Our starting design is a 69-residue helical minibinder that rests its first, second and fourth helices against a largely helical target, a DUF7674 domain-containing protein from Xanthocytophaga.

The target sequence, possibly one domain of the protein: MKSIIPLLALWQSVPSQSEKKKEIISQSDRENIYTLIQELADQTKVFALSYHFKDVRRCFMVAEDLLQHSDIQIRSAVSNVYLYSLSTLLDENNSLSSVLRSLLLPQLRKEYYRQLQASLP

The starting binder: SKIEKVIKFLILFAKYFSPEEKEEVEKILKKYGGIDEDKIVEEVKEYLKKPKSKALKIIAIIIYYFFLN

Predicted structure:
């Protein structure tokens, strides 16, 4: 029998979001969504550069799920934050970028190539 | 253990939880006295199916693909 008491104490000690931002009423879900999606993108890049492709695939699955099953605000964050941030690795012409592009799931792949074509002169 | 991994992951994202959401998770973690981890895990899964904020929805999906599938 294991006790979760040390982890529960740690959970109780970490601050929640609203305790630190109570006086900033204009803070919105949009700022939290952008920050969280950027963190996901940053972690995806870490996995990609360390060749942890199983974890890259999991990150791509998260992004794919969000594109398929979320409202416009979350979908826009995946498109404009996640894929934009990852384009620095996806757009390269090397073996890593080739593998990463092969891991893109259908909706994420469609959006990546839509953005790539829109950026061409 | 699975519950230990989920709690550690939730701690990384604690700043996105409202005080009310944090308290709700805490109540689930305390409910079985830490003895029945399978029931605690199941209740965390059920809680994450109905996220109260968009940030929590994203966190729930991340936890699902990394720890609960």
């Amino acid at each position: 029998m294991k006790s979760i008491i040390p982890l529960l104490a740690l959970w109780q000690s970490v601050p929640s979001q609203s305790e630190k931002k109570k006086e900033i009423i204009s803070q919105s879900d949009r700022e939290n969504i952008y920050t969280l999606i950027q963190e996901l993108a940053d972690q995806t890049k870490v996995f990609a550069l360390s060749y942890h492709f199983k974890d890259v695939r999991r990150c791509f699955m998260v992004a794919e799920d969000l594109l398929q099953h979320s409202d416009i605000q979350i979908r826009s964050a995946v498109s404009n934050v996640y894929l934009y941030s990852l384009s620095t690795l996806l757009d390269e012409n090397n073996s890593l970028s080739s593998v990463l592009r092969s891991l893109l799931l259908p909706q994420l792949r469609k959006e990546y190539y839509r953005q790539l074509q829109a950026s061409l002169p | 253990s699975k519950i230990e991994k989920v709690i550690k992951f939730l701690i990384l994202f604690a700043k996105y939880f409202s005080p009310e959401e944090k308290e709700e998770v805490e109540k689930i973690l305390k409910k079985y006295g830490g003895i029945d981890e399978d029931k605690i895990v199941e209740e965390v899964k059920e809680y994450l199916k109905k996220p109260k904020s968009k940030a929590l929805k994203i966190i729930a999906i991340i936890i699902y693909y990394f720890f609960l599938n």

Binder helices 1 and 2 gather around the target's L7, L8 and W11, while helix 4 lays hydrophobic side chains along the target's L36, V62 and L66. Every structure and outcome here is computed, so however believable a binding effect sounds, it remains a prediction. Replacements always refer to the binder, and each round is compared with the working design, the best so far.

We begin with E4N, K22P and Y65D, and the variant is far inferior by the score. It has no reliable pose, so only the old contacts can guide us. Binder K22 hydrogen-bonds to the backbone of target W11, Q12 and V14, and binder Y65 covers target M61 and V62 while bonding to D65. Proline cannot donate those bonds, and aspartate would bring like charges together. Either could be responsible.

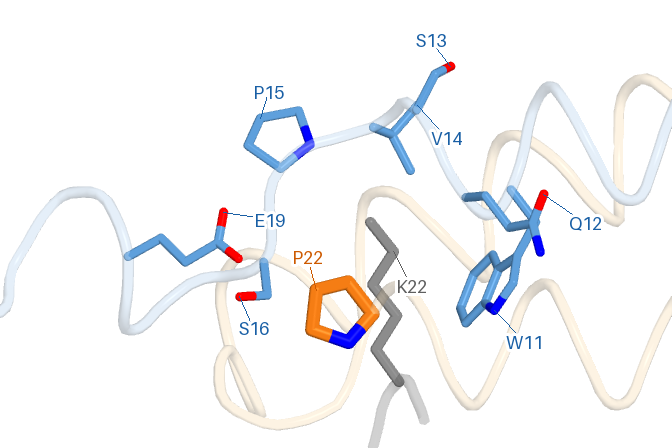
K22P laid onto the earlier pose near target W11, Q12 and V14, with the old side chain gray, the new one orange and the target blue. Each close-up shows one of several predicted models, with close polar atoms joined by dashes; the text follows the consensus of the predictions, so the two can differ.

Round two, E26Q, L29Q and F66Y, underperforms in silico. Both glutamines keep their predecessors' contacts. Binder F66, however, lies against target F47, D55, R58 and C59, and tyrosine retains only R58. The added hydroxyl may fit poorly there, though the replacements are not tested separately.

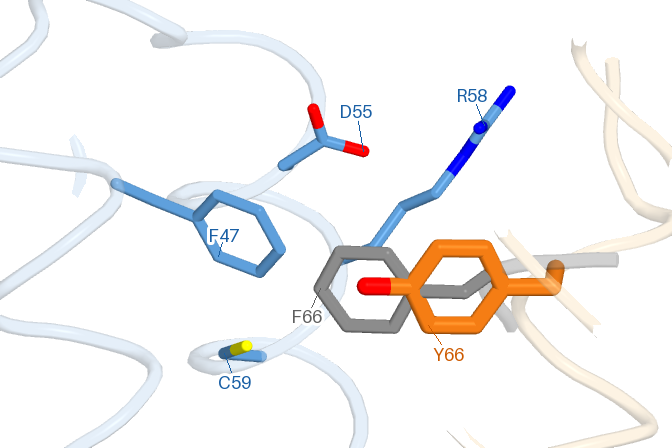
F66Y with target F47, D55, R58 and C59.

With K30W, K54W and I61Y, predicted affinity decreases sharply. Binder W54 reaches target N32 and L36 but gives up the lysine's bonds to D71 and Q73. Nearby, binder I58 loses target I33 and I37, so the large ring may be disturbing a neighbor's packing.

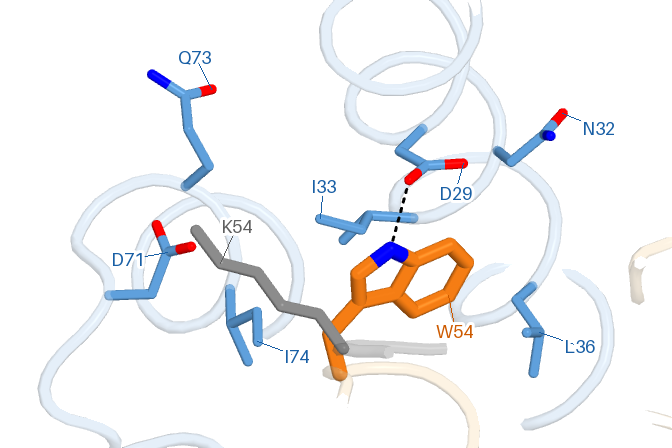
K54W with target N32, I33, L36, D71, Q73 and I74.

Next come E23N and K54E, and the modelled interface improves. Position 23, in helix 2, previously has no stable partner, and asparagine now hydrogen-bonds to target Q12. Binder E54 still touches target I33 and I74, but trades a salt bridge with D71 for a like-charge approach. That hardly explains a gain, so the new hydrogen bond is the likelier contributor. Both replacements enter the working design.

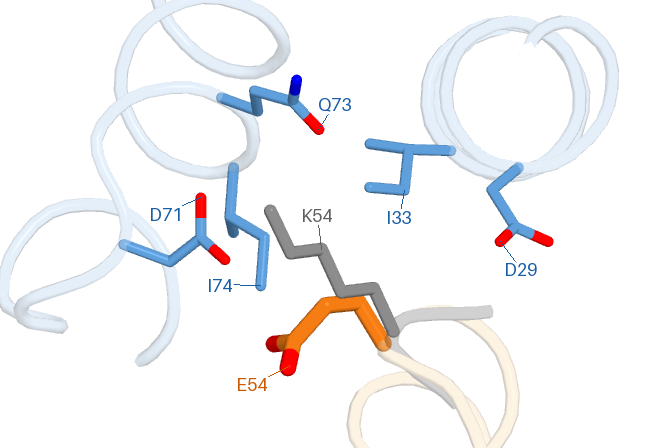
K54E with target I33, D71, Q73 and I74.

Round five combines F13I, K15P and V25I and underperforms badly in silico. No dependable pose emerges. The original binder residues contact target L36, E39 and W11, respectively. Proline removes a salt bridge and could also distort the end of helix 1.

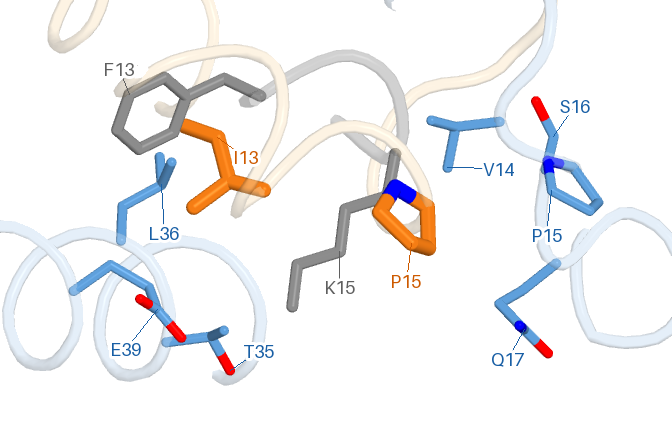
K15P and F13I with target V14, Q17, L36 and E39.

For I3M, K15P and K30L, the result is far inferior by the score. Positions 3 and 30 keep their partners, target I4 and L8. Binder P15 touches target V14 and has a backbone bond with Q17, but the salt bridge to E39 disappears, as does binder Y16's bond to Q17. Proline, common to this round and the previous one, is a reasonable suspect.

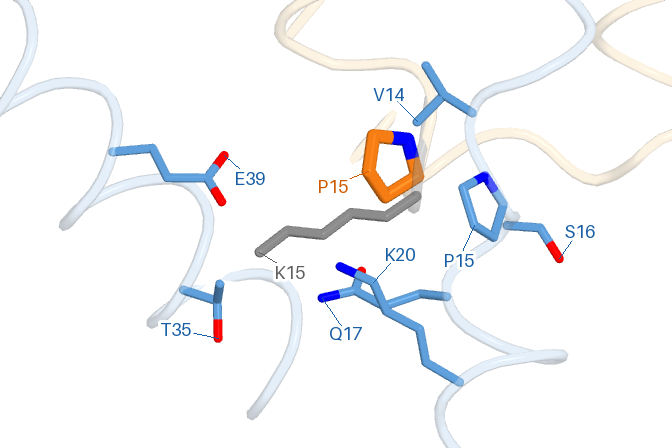
K15P with target V14, Q17 and E39.

When we make E26K, E54K and Y65F, predicted affinity decreases steeply. The binder cannot be placed with confidence. Lysine at 54 only restores the starting residue, so suspicion falls more on the others: binder E26 hydrogen-bonds to target Q12, and phenylalanine lacks the hydroxyl that binder Y65 can offer target D65.

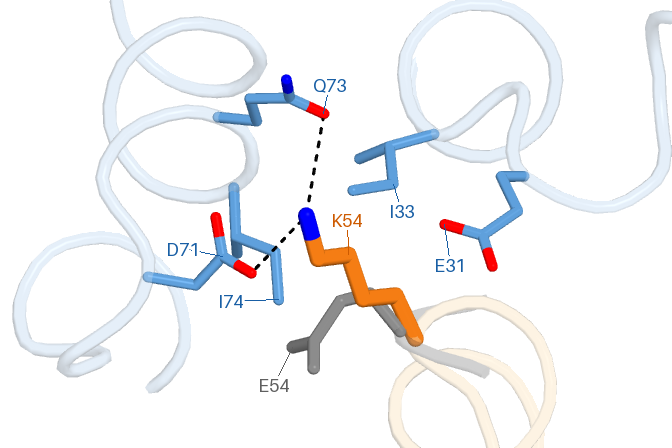
E54K with target I33, D71, Q73 and I74.

Round eight brings E4P, Y16W and F17A, and the modelled interface deteriorates greatly. The binder shifts. Its P4 no longer holds target L7, its W16 lacks the tyrosine's contacts with L36 and E39, and its A17 loses W11. Shrinking the loop's phenylalanine plausibly removes an anchor, while proline may unsettle helix 1.

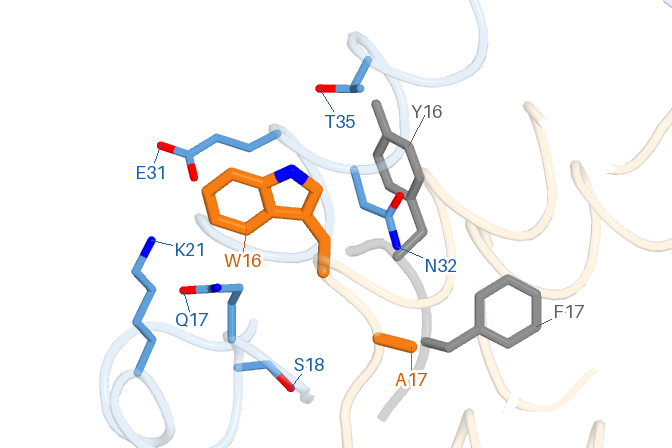
Y16W and F17A near target Q17, N32 and T35, with the old binder laid onto the new pose.

The pair I7V and F9K is far inferior by the score. There is no trustworthy pose to inspect. In the working design, binder I7 nestles against target I4, L7 and L8, whereas binder F9 has no consistent partner.

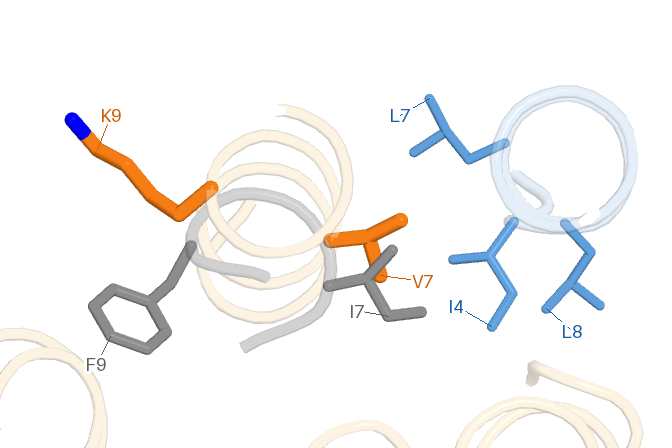
I7V and F9K with target I4, L7 and L8.

Pairing I7V with L12K also underperforms in silico, though less severely. Position 12 makes no lasting contact as either residue. Binder V7 keeps target L7 but loses I4 and L8, suggesting that this hydrophobic patch needs isoleucine's extra carbon.

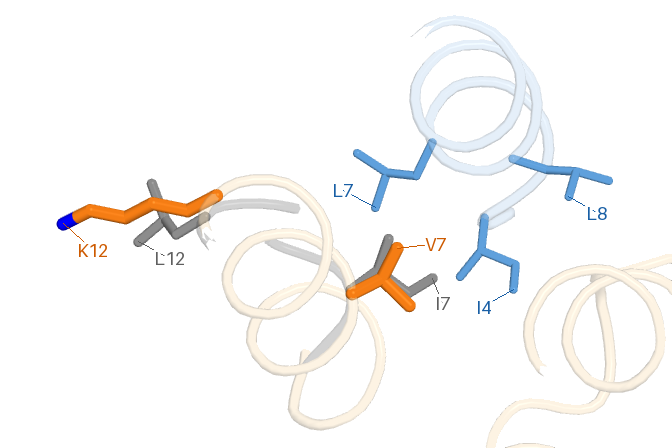
I7V and L12K with target I4, L7 and L8.

After E26V, I62M and F66E, the modelled interface deteriorates markedly. Binder M62 adds contacts with target L36 and L40, but binder V26 loses L8 and the hydrogen bond to Q12. Binder E66 merely grazes target R58, abandoning F47 and C59. As in round two, a more polar residue at 66 comes with poorer packing.

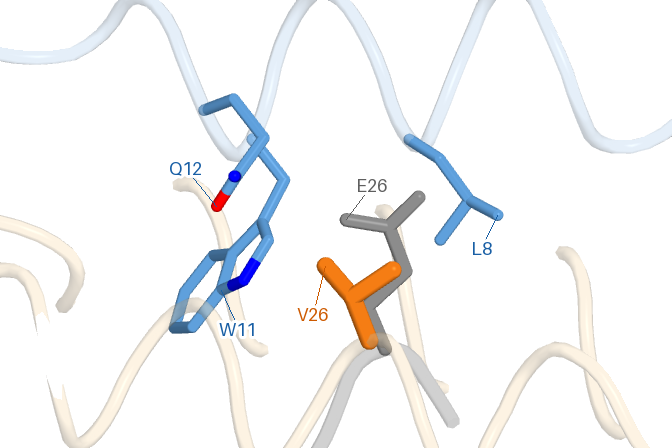
E26V with target L8, W11 and Q12.

Round twelve tries A14S, Y16T and P19L, and predicted affinity decreases substantially. The pose is left unresolved. Serine would put a hydroxyl where binder A14 meets target W11 and V14, and threonine is probably too short to span target L36 and E39 as binder Y16 does.

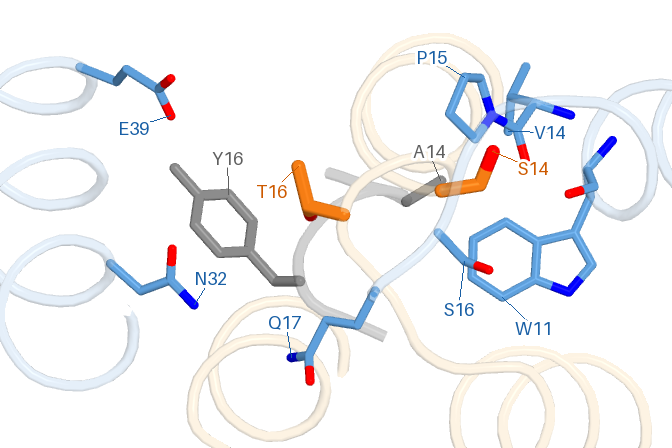
Y16T and A14S laid onto the earlier pose near target W11, V14, N32 and E39.

The set A14V, K22E and N23A underperforms by a wide margin in silico. Again the placement is uncertain. Valine may crowd target W11, glutamate cannot donate lysine's hydrogen bonds to the target backbone, and alanine cannot keep the bond to target Q12.

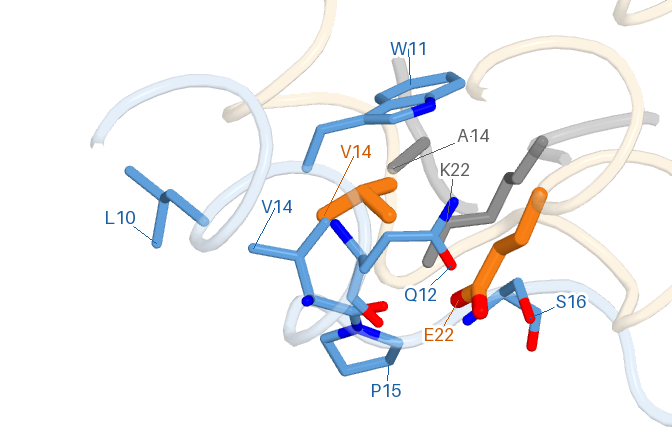
K22E and A14V laid onto the earlier pose near target W11, Q12 and V14.

With A14Y, I61K and I62F, the design is far inferior by the score. No convincing pose is found. Binder I61 and I62 both lean on target V62, where a charge or a ring may fit badly. Every substitute tried for binder A14 is larger, hinting at tight space, though none is tested alone.

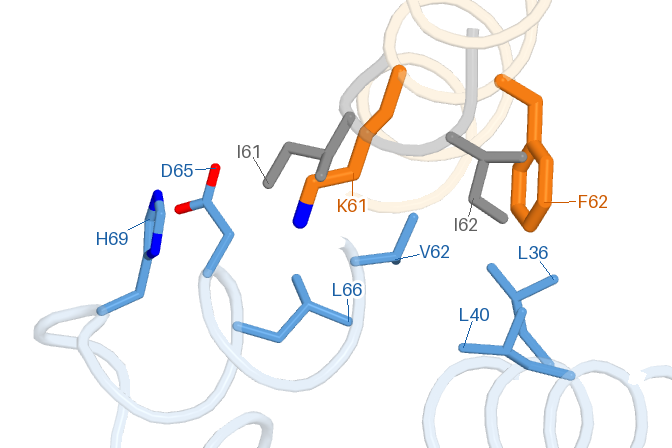
I62F and I61K laid onto the earlier pose near target L40, V62, D65 and L66.

Round fifteen introduces F9K, L12K and A55K, and predicted affinity increases. Binder K9 touches target F47 and forms a salt bridge with D55, despite the nearby positive R58. Binder K12 meets target Q43, and binder K55 lies along N32 and L36, which alanine scarcely reaches. Binder F13 also gains target E39, L40 and Q43, although binder K15 loses its salt bridge. Lysine's long chain and charged tip seem to suit these partly polar surfaces, and all three are carried forward. Since F9K and L12K each fare worse alongside I7V, the valine now looks the likelier cause of those earlier declines.

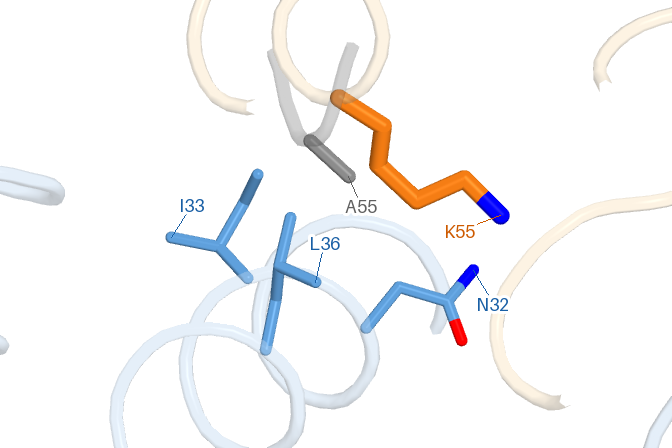
A55K with target N32, I33 and L36.

With F17Q and E26I, the modelled interface deteriorates severely. Binder F17 covers target W11 and L36, and binder E26 bonds to Q12, but neither substitute keeps a stable contact. The pose moves and helix 1 loses hold of target I4 and L7, consistent with the loss of an anchor.

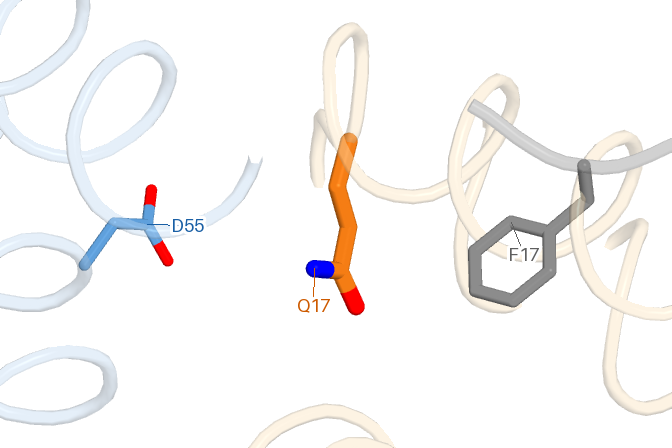
F17Q with target D55, the old binder laid onto the new pose.

The best design is therefore that of round fifteen, carrying F9K, L12K, E23N, K54E and A55K. It has a confidently predicted interface and far outperforms the start in silico.

Its sequence: SKIEKVIKKLIKFAKYFSPEEKNEVEKILKKYGGIDEDKIVEEVKEYLKKPKSEKLKIIAIIIYYFFLN

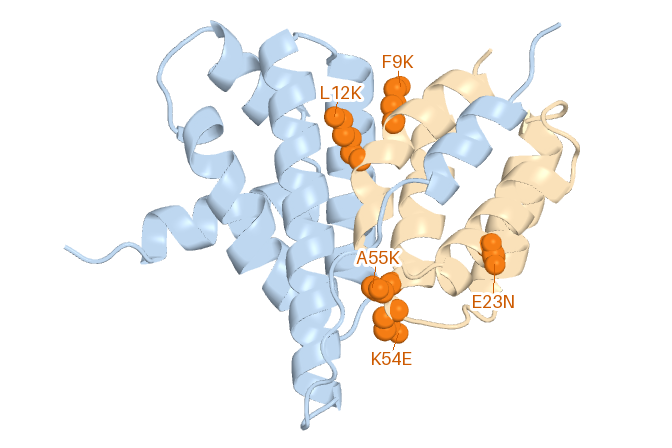
The final complex, with the target pale blue, the binder pale orange and side chains that differ from the start as orange spheres.

So what does this target want? Since replacements always come in groups, single-position lessons are inferences. The predictions favor hydrophobic cover for the target's I4, L7, L8 and W11, with isoleucine at binder position 7, a small alanine at 14 and phenylalanine at 17. Around target L36 and E39, they favor the binder's aromatic F13 and Y16. In helix 4, they favor isoleucines at 58, 61 and 62 along the target's hydrophobic stretch from L36 to L66, tyrosine at 65 facing target D65, and phenylalanine at 66 beside target R58 and C59.

Around that core, the models prefer polar side chains that reach a partner: binder K22 to the backbone near target W11, binder N23 and E26 to target Q12, and lysines at 9, 12 and 55 to target D55, Q43 and N32. They argue against prolines at contacting helix positions, shortening I7, enlarging A14, and stripping the rings from positions 16, 17, 65 and 66.